Designing a minibinder for a Mogibacterium LytTR-type domain

A histidine stands out on the strands that make up much of this binding site, among methionine, isoleucine and glutamate side chains. The target is an HTH LytTR-type domain-containing protein from Mogibacterium, and the binder is a helical protein of 94 residues. Every structure and outcome here is computed from models of the complex, not measured.

Target sequence: MEKDGNGSKDVIPIITKERYCKIKVDEIEFIEQIESMLHIMTIEHQEYIFRGKIEDIVPIISGKSFYRVMKKLVVNFDNVQNMGKSTMNFVSGITYGIGRNNFLKARRAYKNYLYGYPPFLGREERHGSNVAETFEYQGREEDMEEE

Starting binder: MKKEKKKKEKEILSLMIEALEMLLEYLEKKGYDETSAEYQNAQKLIEKIESDDAEKKLKLIYGSFLGYVHYPVFNSKKGKAIVKEIMKLMQELQ

In silico complex, binder last:
């Protein structure tokens, strides 16, 4: 459905020295920051890679179906088919493994999303949750804590 | 150049197996084993890579592989190099 450019008009413009293009927000499955590069994967298995931070795109995806799983990972719940055993299973068939602690939080957020509540882009629902606990997490999870 | 593309696809698949084997070793050091969901998920991805149709599913497998790049084992010199090479080769296929 074409949109008037509001409710689902949104695109992430990519403007670099090497390319000018746009990414349709509703086609995004996940956004991952690896070092200084954003990697955006779509439902067609198209990967877009460009310099940036997740914070640069938050204004564009804020107020939509995006959930921040961890500091460097945001997922679009509209394109998550279901939650598996410590996996987020995307409509494209990608099975994205995450550690247990992040998975339990994501599954709770996904349940709320399925009941019609908007997901939170960056923070735990609970006051007092430690922001550092969502960072990097020494790998996939805090329950994998050995460094 | 179909031959060059297929060679590159096989190289990417082989590198992902090597990376996932590093991940399994890391998980074992952390006390995980074949009963852990995280361990099983990595094993299942290896099985997909080893299947007869892995080249047809390369983009799907690669997208699933990206779920693991934040593990600490990939912060090592060797781990970073393997992940970087996988991503570089995938970009070259486009």
């Amino acid at each position: 459905m074409e949109k008037d450019g509001n409710g689902s008009k949104d695109v992430i413009p990519i403007i670099t020295k090497e390319r000018y293009c746009k990414i349709k927000v509703d086609e995004i499955e996940f956004i991952e920051q690896i070092e200084s590069m954003l990697h955006i994967m779509t439902i067609e298995h198209q990967e877009y890679i460009f310099r940036g931070k997740i914070e640069d795109i938050v204004p564009i995806i804020s107020g939509k179906s995006f959930y921040r799983v961890m500091k460097k990972l945001v997922v679009n719940f509209d394109n998550v088919q279901n939650m598996g055993k410590s996996t987020m299973n995307f409509v494209s068939g990608i099975t994205y493994g995450i550690g247990r602690n992040n998975f339990l939080k994501a599954r709770r957020a996904y349940k709320n999303y399925l009941y019609g509540y908007p997901p939170f882009l960056g923070r735990e629902e609970r006051h007092g949750s430690n922001v550092a606990e969502t960072f990097e997490y020494q790998g996939r999870e805090e329950d994998m804590e050995e460094e | 150049m179909k031959k060059e593309k297929k060679k590159k696809e096989k190289e990417i698949l082989s590198l992902m197996i090597e990376a996932l084997e590093m991940l399994l070793e890391y998980l074992e050091k952390k006390g995980y084993d074949e009963t852990s969901a995280e361990y099983q998920n990595a094993q299942k991805l290896i099985e997909k890579i080893e299947s007869d149709d892995a080249e047809k599913k390369l983009k799907l497998i690669y997208g699933s592989f990206l779920g693991y790049v934040h593990y600490p084992v990939f912060n090592s010199k060797k781990g970073k190099a393997i992940v970087k090479e996988i991503m570089k080769l995938m970009q070259e296929l486009q």

All mutations are in the binder, and each mutant is built from and compared with the best design so far.

1. What does Lys59→Gly do in helix 3? Result: predicted binding is far weaker than for the starting design. Lys59 rests against the target's His45, while the mutant has no reliable placement. Glycine removes that side chain and may also loosen the helix.

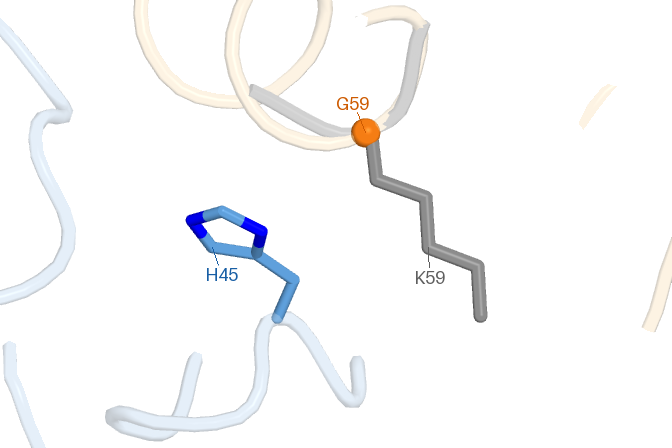
Lys59→Gly beside target His45, with the old side chain gray, the new one orange and target residues blue. Here and below, any dashes link polar atoms that lie close in one sampled model; the description keeps to bonds found in a majority of the models.

2. How does Lys59→Tyr fare? Result: it outperforms in silico and becomes the best design so far. Tyrosine keeps the contact with target His45, adds Met41 and Gln46, and hydrogen-bonds to the backbone of Thr42 and Gln46. Binder Tyr62 and Leu66 also gain contact with target Met41. A broad ring with a polar tip seems to suit this partly polar surface.

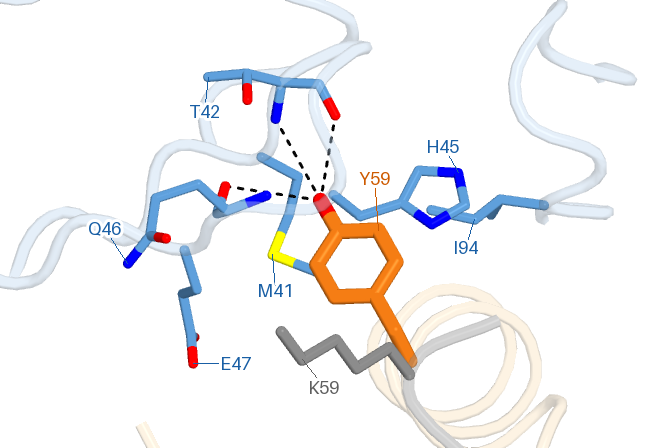
Lys59→Tyr with target Met41, Thr42, His45 and Gln46.

3. What about His70→Ser, in the loop after helix 3? Result: the mutant underperforms badly in silico. His70 hydrogen-bonds to the target's Glu32 and Gln33 backbone, and lies against Ile34 and Lys72. Serine is probably too short to span these partners, and the complex becomes uncertain.

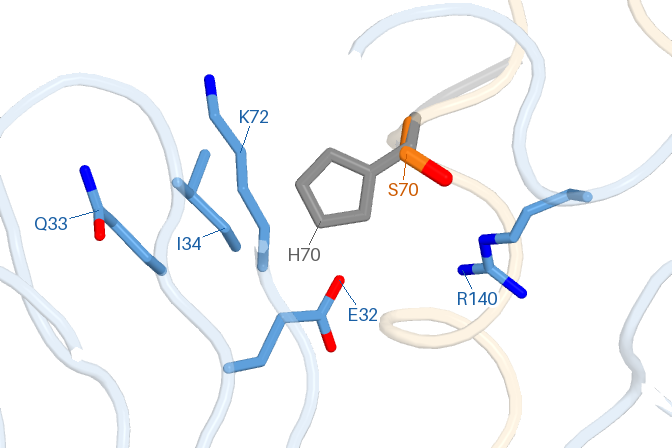
His70→Ser with target Glu32, Gln33, Ile34 and Lys72.

4. What follows from Leu60→Trp in helix 3? Result: predicted binding is much weaker. Leucine sits against the target's Ser92 and Gly93, whereas the mutant finds no dependable fit. So close to the target backbone, there may be no room for tryptophan's double ring.

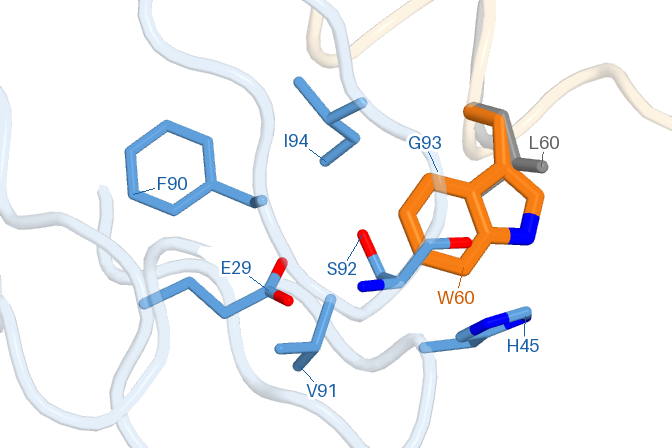
Leu60→Trp with target His45, Ser92, Gly93 and Ile94.

5. How do Tyr59→Met and His70→Asn behave together? Result: the pair underperforms by a wide margin in silico. Methionine cannot reproduce tyrosine's hydrogen bonds to the target backbone, and asparagine lacks the ring that covers target Ile34. No convincing arrangement emerges, and either mutation could be responsible.

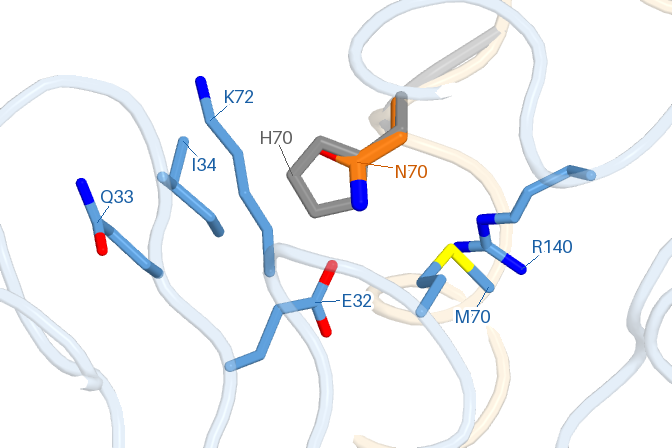
His70→Asn with target Glu32, Gln33, Ile34 and Lys72.

6. What does Leu60→Ile change? Result: predicted binding is stronger, and this is now the best design so far. Isoleucine retains the target's Ser92 and Gly93 and also reaches His45 and Ile94. The two side chains are the same size, so branching nearer the backbone probably gives the closer fit.

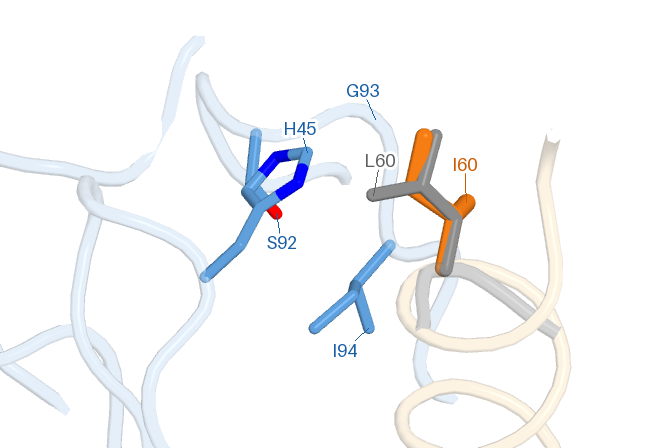
Leu60→Ile with target His45, Ser92, Gly93 and Ile94.

7. What happens with Ser64→His plus His70→Asn? Result: predicted binding is far weaker. Ser64, in helix 3, hydrogen-bonds to the backbone of target Thr95, where histidine may be too bulky. The mutant cannot be positioned with confidence, but since it also loses the His70 ring, the cause remains open.

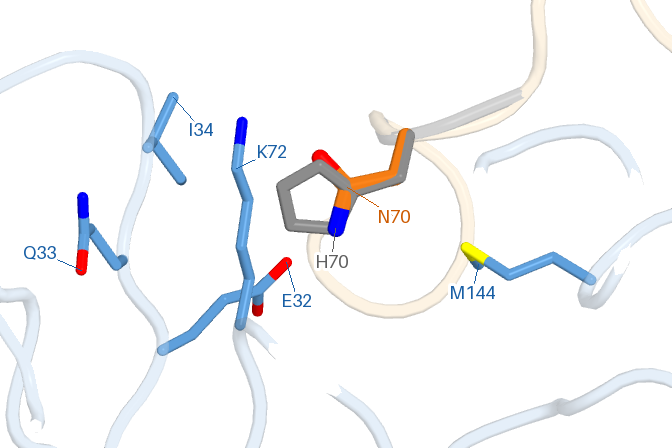
His70→Asn with target Glu32, Gln33, Ile34 and Lys72.

8. How does Tyr26→Arg play out in helix 1? Result: it performs about equally in silico and is not kept. Tyr26 has no lasting target contact, while arginine forms a salt bridge with target Glu145. The binder shifts, and its Pro72 meets target Met144. Contacts with the target's tail, which may be mobile, seem to add little.

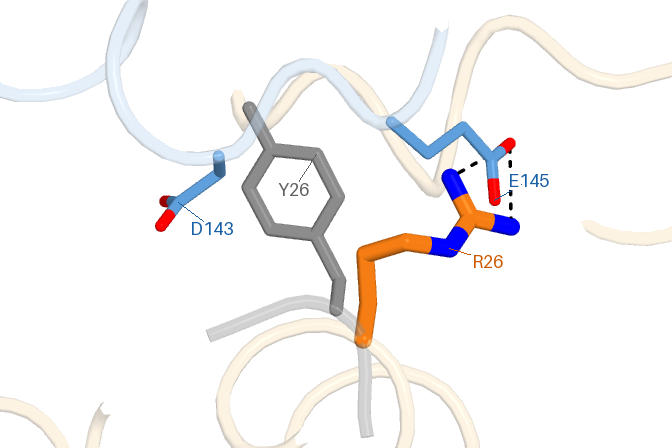
Tyr26→Arg with target Asp143 and Glu145.

9. What of Ala37→Val in helix 2 with Tyr62→His in helix 3? Result: predicted binding is essentially unchanged, and neither mutation is kept. Valine touches target Lys85 as alanine does. Histidine preserves the hydrogen bond to target Glu47 but loses tyrosine's packing against Met41 and Glu47, and the binder moves. The retained bond may explain the tolerance.

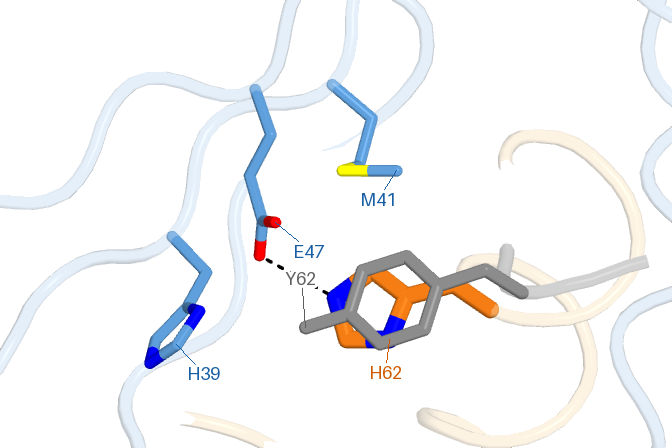
Tyr62→His with target His39, Met41 and Glu47.

10. What is the effect of Glu38→Arg in helix 2? Result: the mutant heavily underperforms in silico. Glu38 hydrogen-bonds to the backbone of target Arg100, presumably as the acceptor. Arginine's side chain cannot fill that role, and its modelled complex is unreliable.

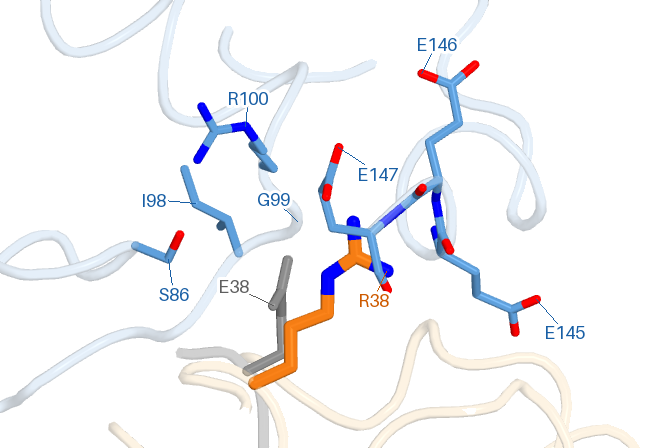
Glu38→Arg with target Ile98, Gly99 and Arg100.

11. And Glu38→Lys? Result: predicted binding is much weaker, with no trustworthy placement. Lysine likewise cannot accept a hydrogen bond, and it brings positive charge near target Arg100. Together, these two mutants suggest a need for an acceptor, a negative charge or both.

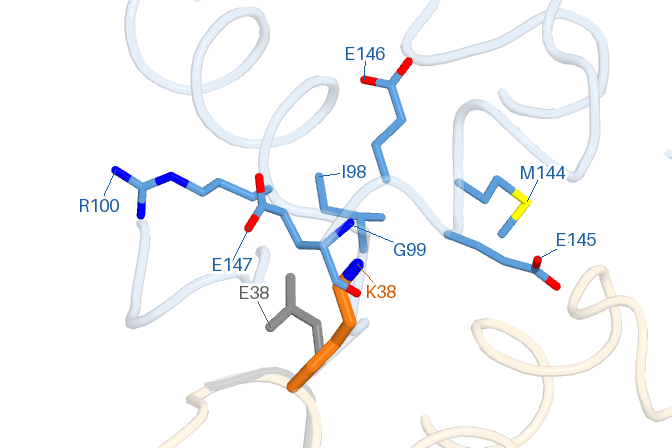
Glu38→Lys with target Ile98, Gly99 and Arg100.

12. What does Gly63→Glu do in helix 3? Result: it underperforms severely in silico. Glycine only grazes the target's Phe30, Met41, Ile94 and Tyr96, yet replacing it leaves the complex unresolved. Glutamate would probably crowd this largely hydrophobic patch and bury a charge there.

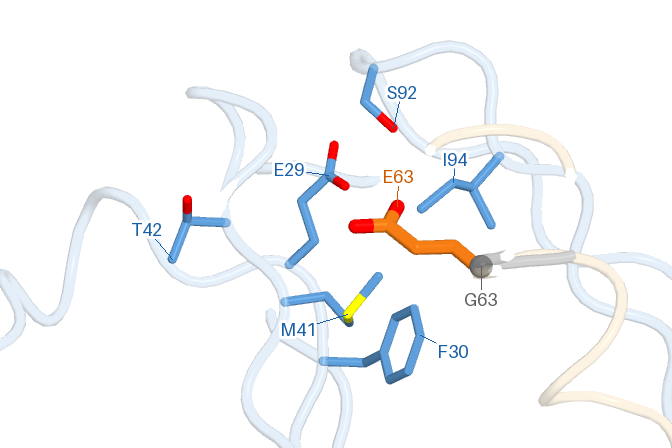
Gly63→Glu with target Phe30, Met41 and Ile94.

13. How do Tyr59→Phe and Leu66→Met fare in helix 3? Result: predicted binding is far weaker. Phenylalanine drops tyrosine's hydroxyl, and flexible methionine replaces a leucine nestled against target Phe30 and Met41. No clear docking remains. Lost hydrogen bonding is a plausible cause, but neither mutation is tested alone.

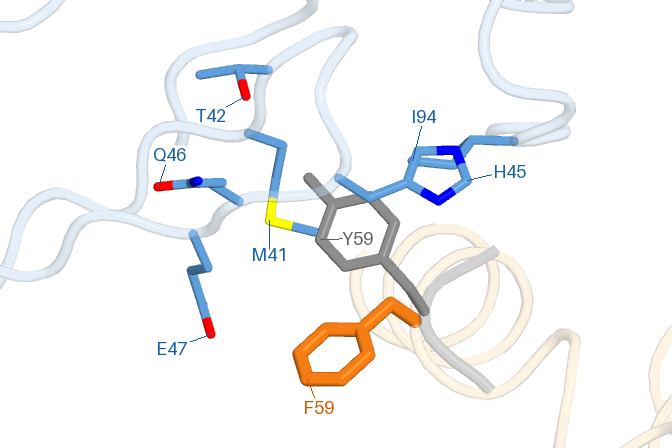
Tyr59→Phe with target Met41, Thr42, His45 and Gln46.

14. What comes of Gln40→Met in helix 2? Result: the mutant is roughly level in silico and is set aside. Glutamine has no consistent partner on the target, and methionine merely brushes its Lys85. The position seems too peripheral for this swap to matter.

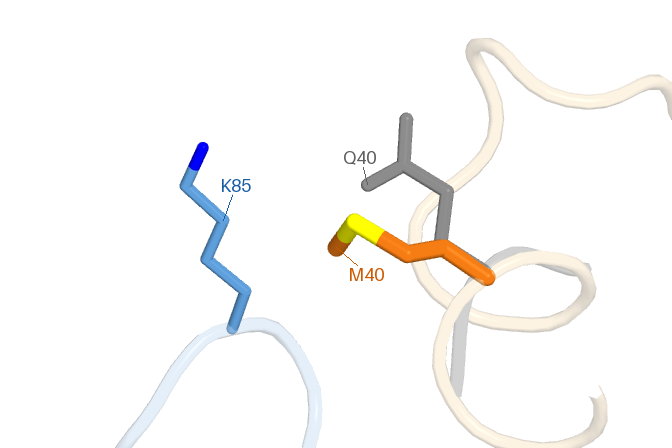
Gln40→Met with target Lys85.

15. What about Ile60→Arg? Result: it underperforms by a large margin in silico. Isoleucine fits against the target's His45, Ser92, Gly93 and Ile94, while the arginine mutant has no credible position. Like tryptophan, arginine is probably too large here, and it adds a charge.

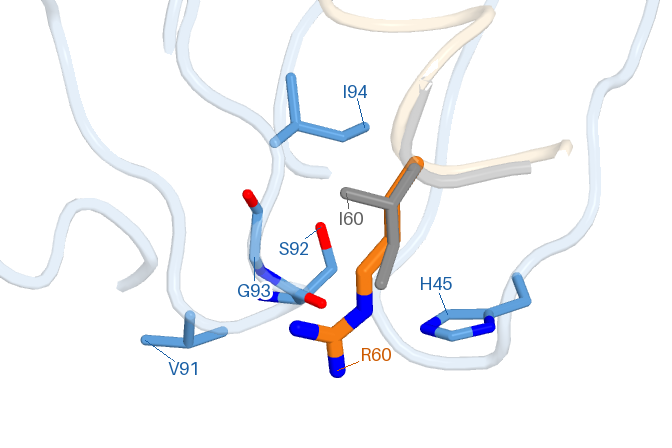
Ile60→Arg with target His45, Ser92, Gly93 and Ile94.

16. What do Pro72→Gly and Phe74→Leu do in the loop after helix 3? Result: the mutant outperforms in silico and becomes the best design so far. Neither original residue holds a lasting target contact, nor does Leu74, and Gly72 only skims target Gly139 and Arg140. Elsewhere, binder Lys80 gains a salt bridge with target Glu35. A more flexible loop might allow this, but neither mutation can be credited alone.

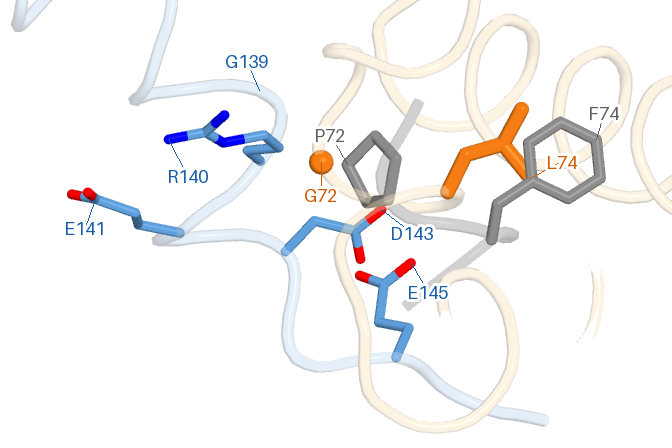
Pro72→Gly and Phe74→Leu with target Gly139 and Arg140.

17. How does Ala37→Glu combine with Tyr59→Gly? Result: predicted binding is much weaker. Glu37 still touches target Lys85 and adds hydrogen bonds to Ser86, but Gly59 gives up tyrosine's bonds and most of its packing. The binder shifts, and its Asn41 and Tyr62 gain bonds to target Ser86 and His39. Meanwhile, binder Glu38 and Asn41 lose theirs to the target's Arg100 and Lys85 backbone. The first mutant makes glycine the likelier cause.

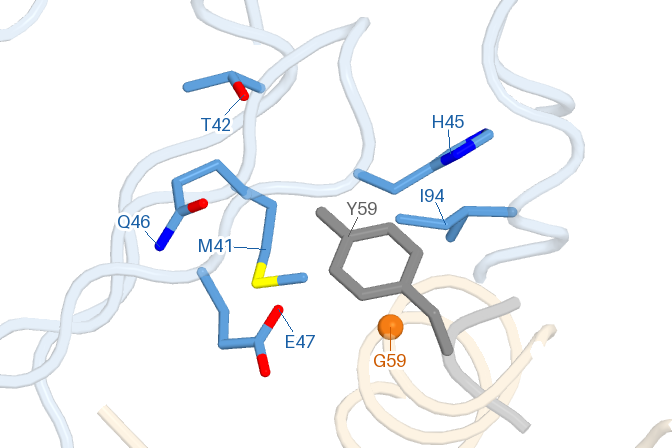
Tyr59→Gly with target Met41, Thr42, His45 and Gln46.

The best design overall is mutant 16, carrying Lys59→Tyr, Leu60→Ile, Pro72→Gly and Phe74→Leu. Its interface is modelled with confidence, and its predicted binding is far stronger than the starting design's.

Final binder: MKKEKKKKEKEILSLMIEALEMLLEYLEKKGYDETSAEYQNAQKLIEKIESDDAEKKLYIIYGSFLGYVHYGVLNSKKGKAIVKEIMKLMQELQ

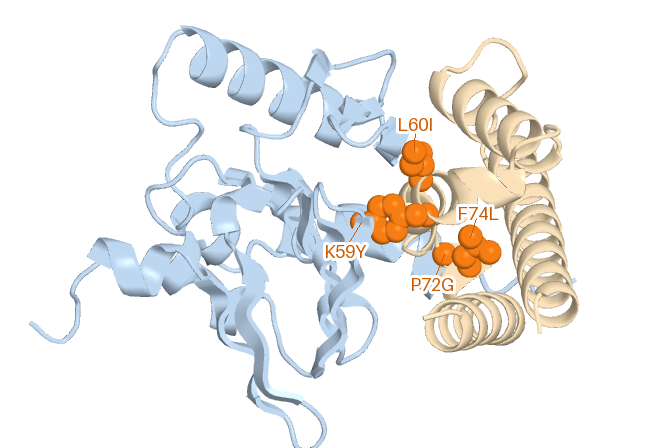
The final complex, with the target pale blue, the binder pale orange and side chains that differ from the start as orange spheres.

What, then, does this target want from a binder? The predictions favor a helix lying close against its strands. At binder position 59 they favor tyrosine, which both packs and bonds to the target backbone. Position 60 suits compact, hydrophobic isoleucine, and position 63 glycine. Ser64 and Leu66 are worth retaining, though each is changed only alongside another mutation, and position 62 appears to accept either tyrosine or histidine as a partner for target Glu47.

On the flanks, the predictions favor binder Glu38 at the backbone of target Arg100, binder His70 at target Glu32, and the Gly72 and Leu74 pair that accompanies the salt bridge from binder Lys80 to target Glu35. They argue against glycine at 59, bulky side chains at 60, glutamate at 63, positive charge at 38 and a shorter side chain at 70.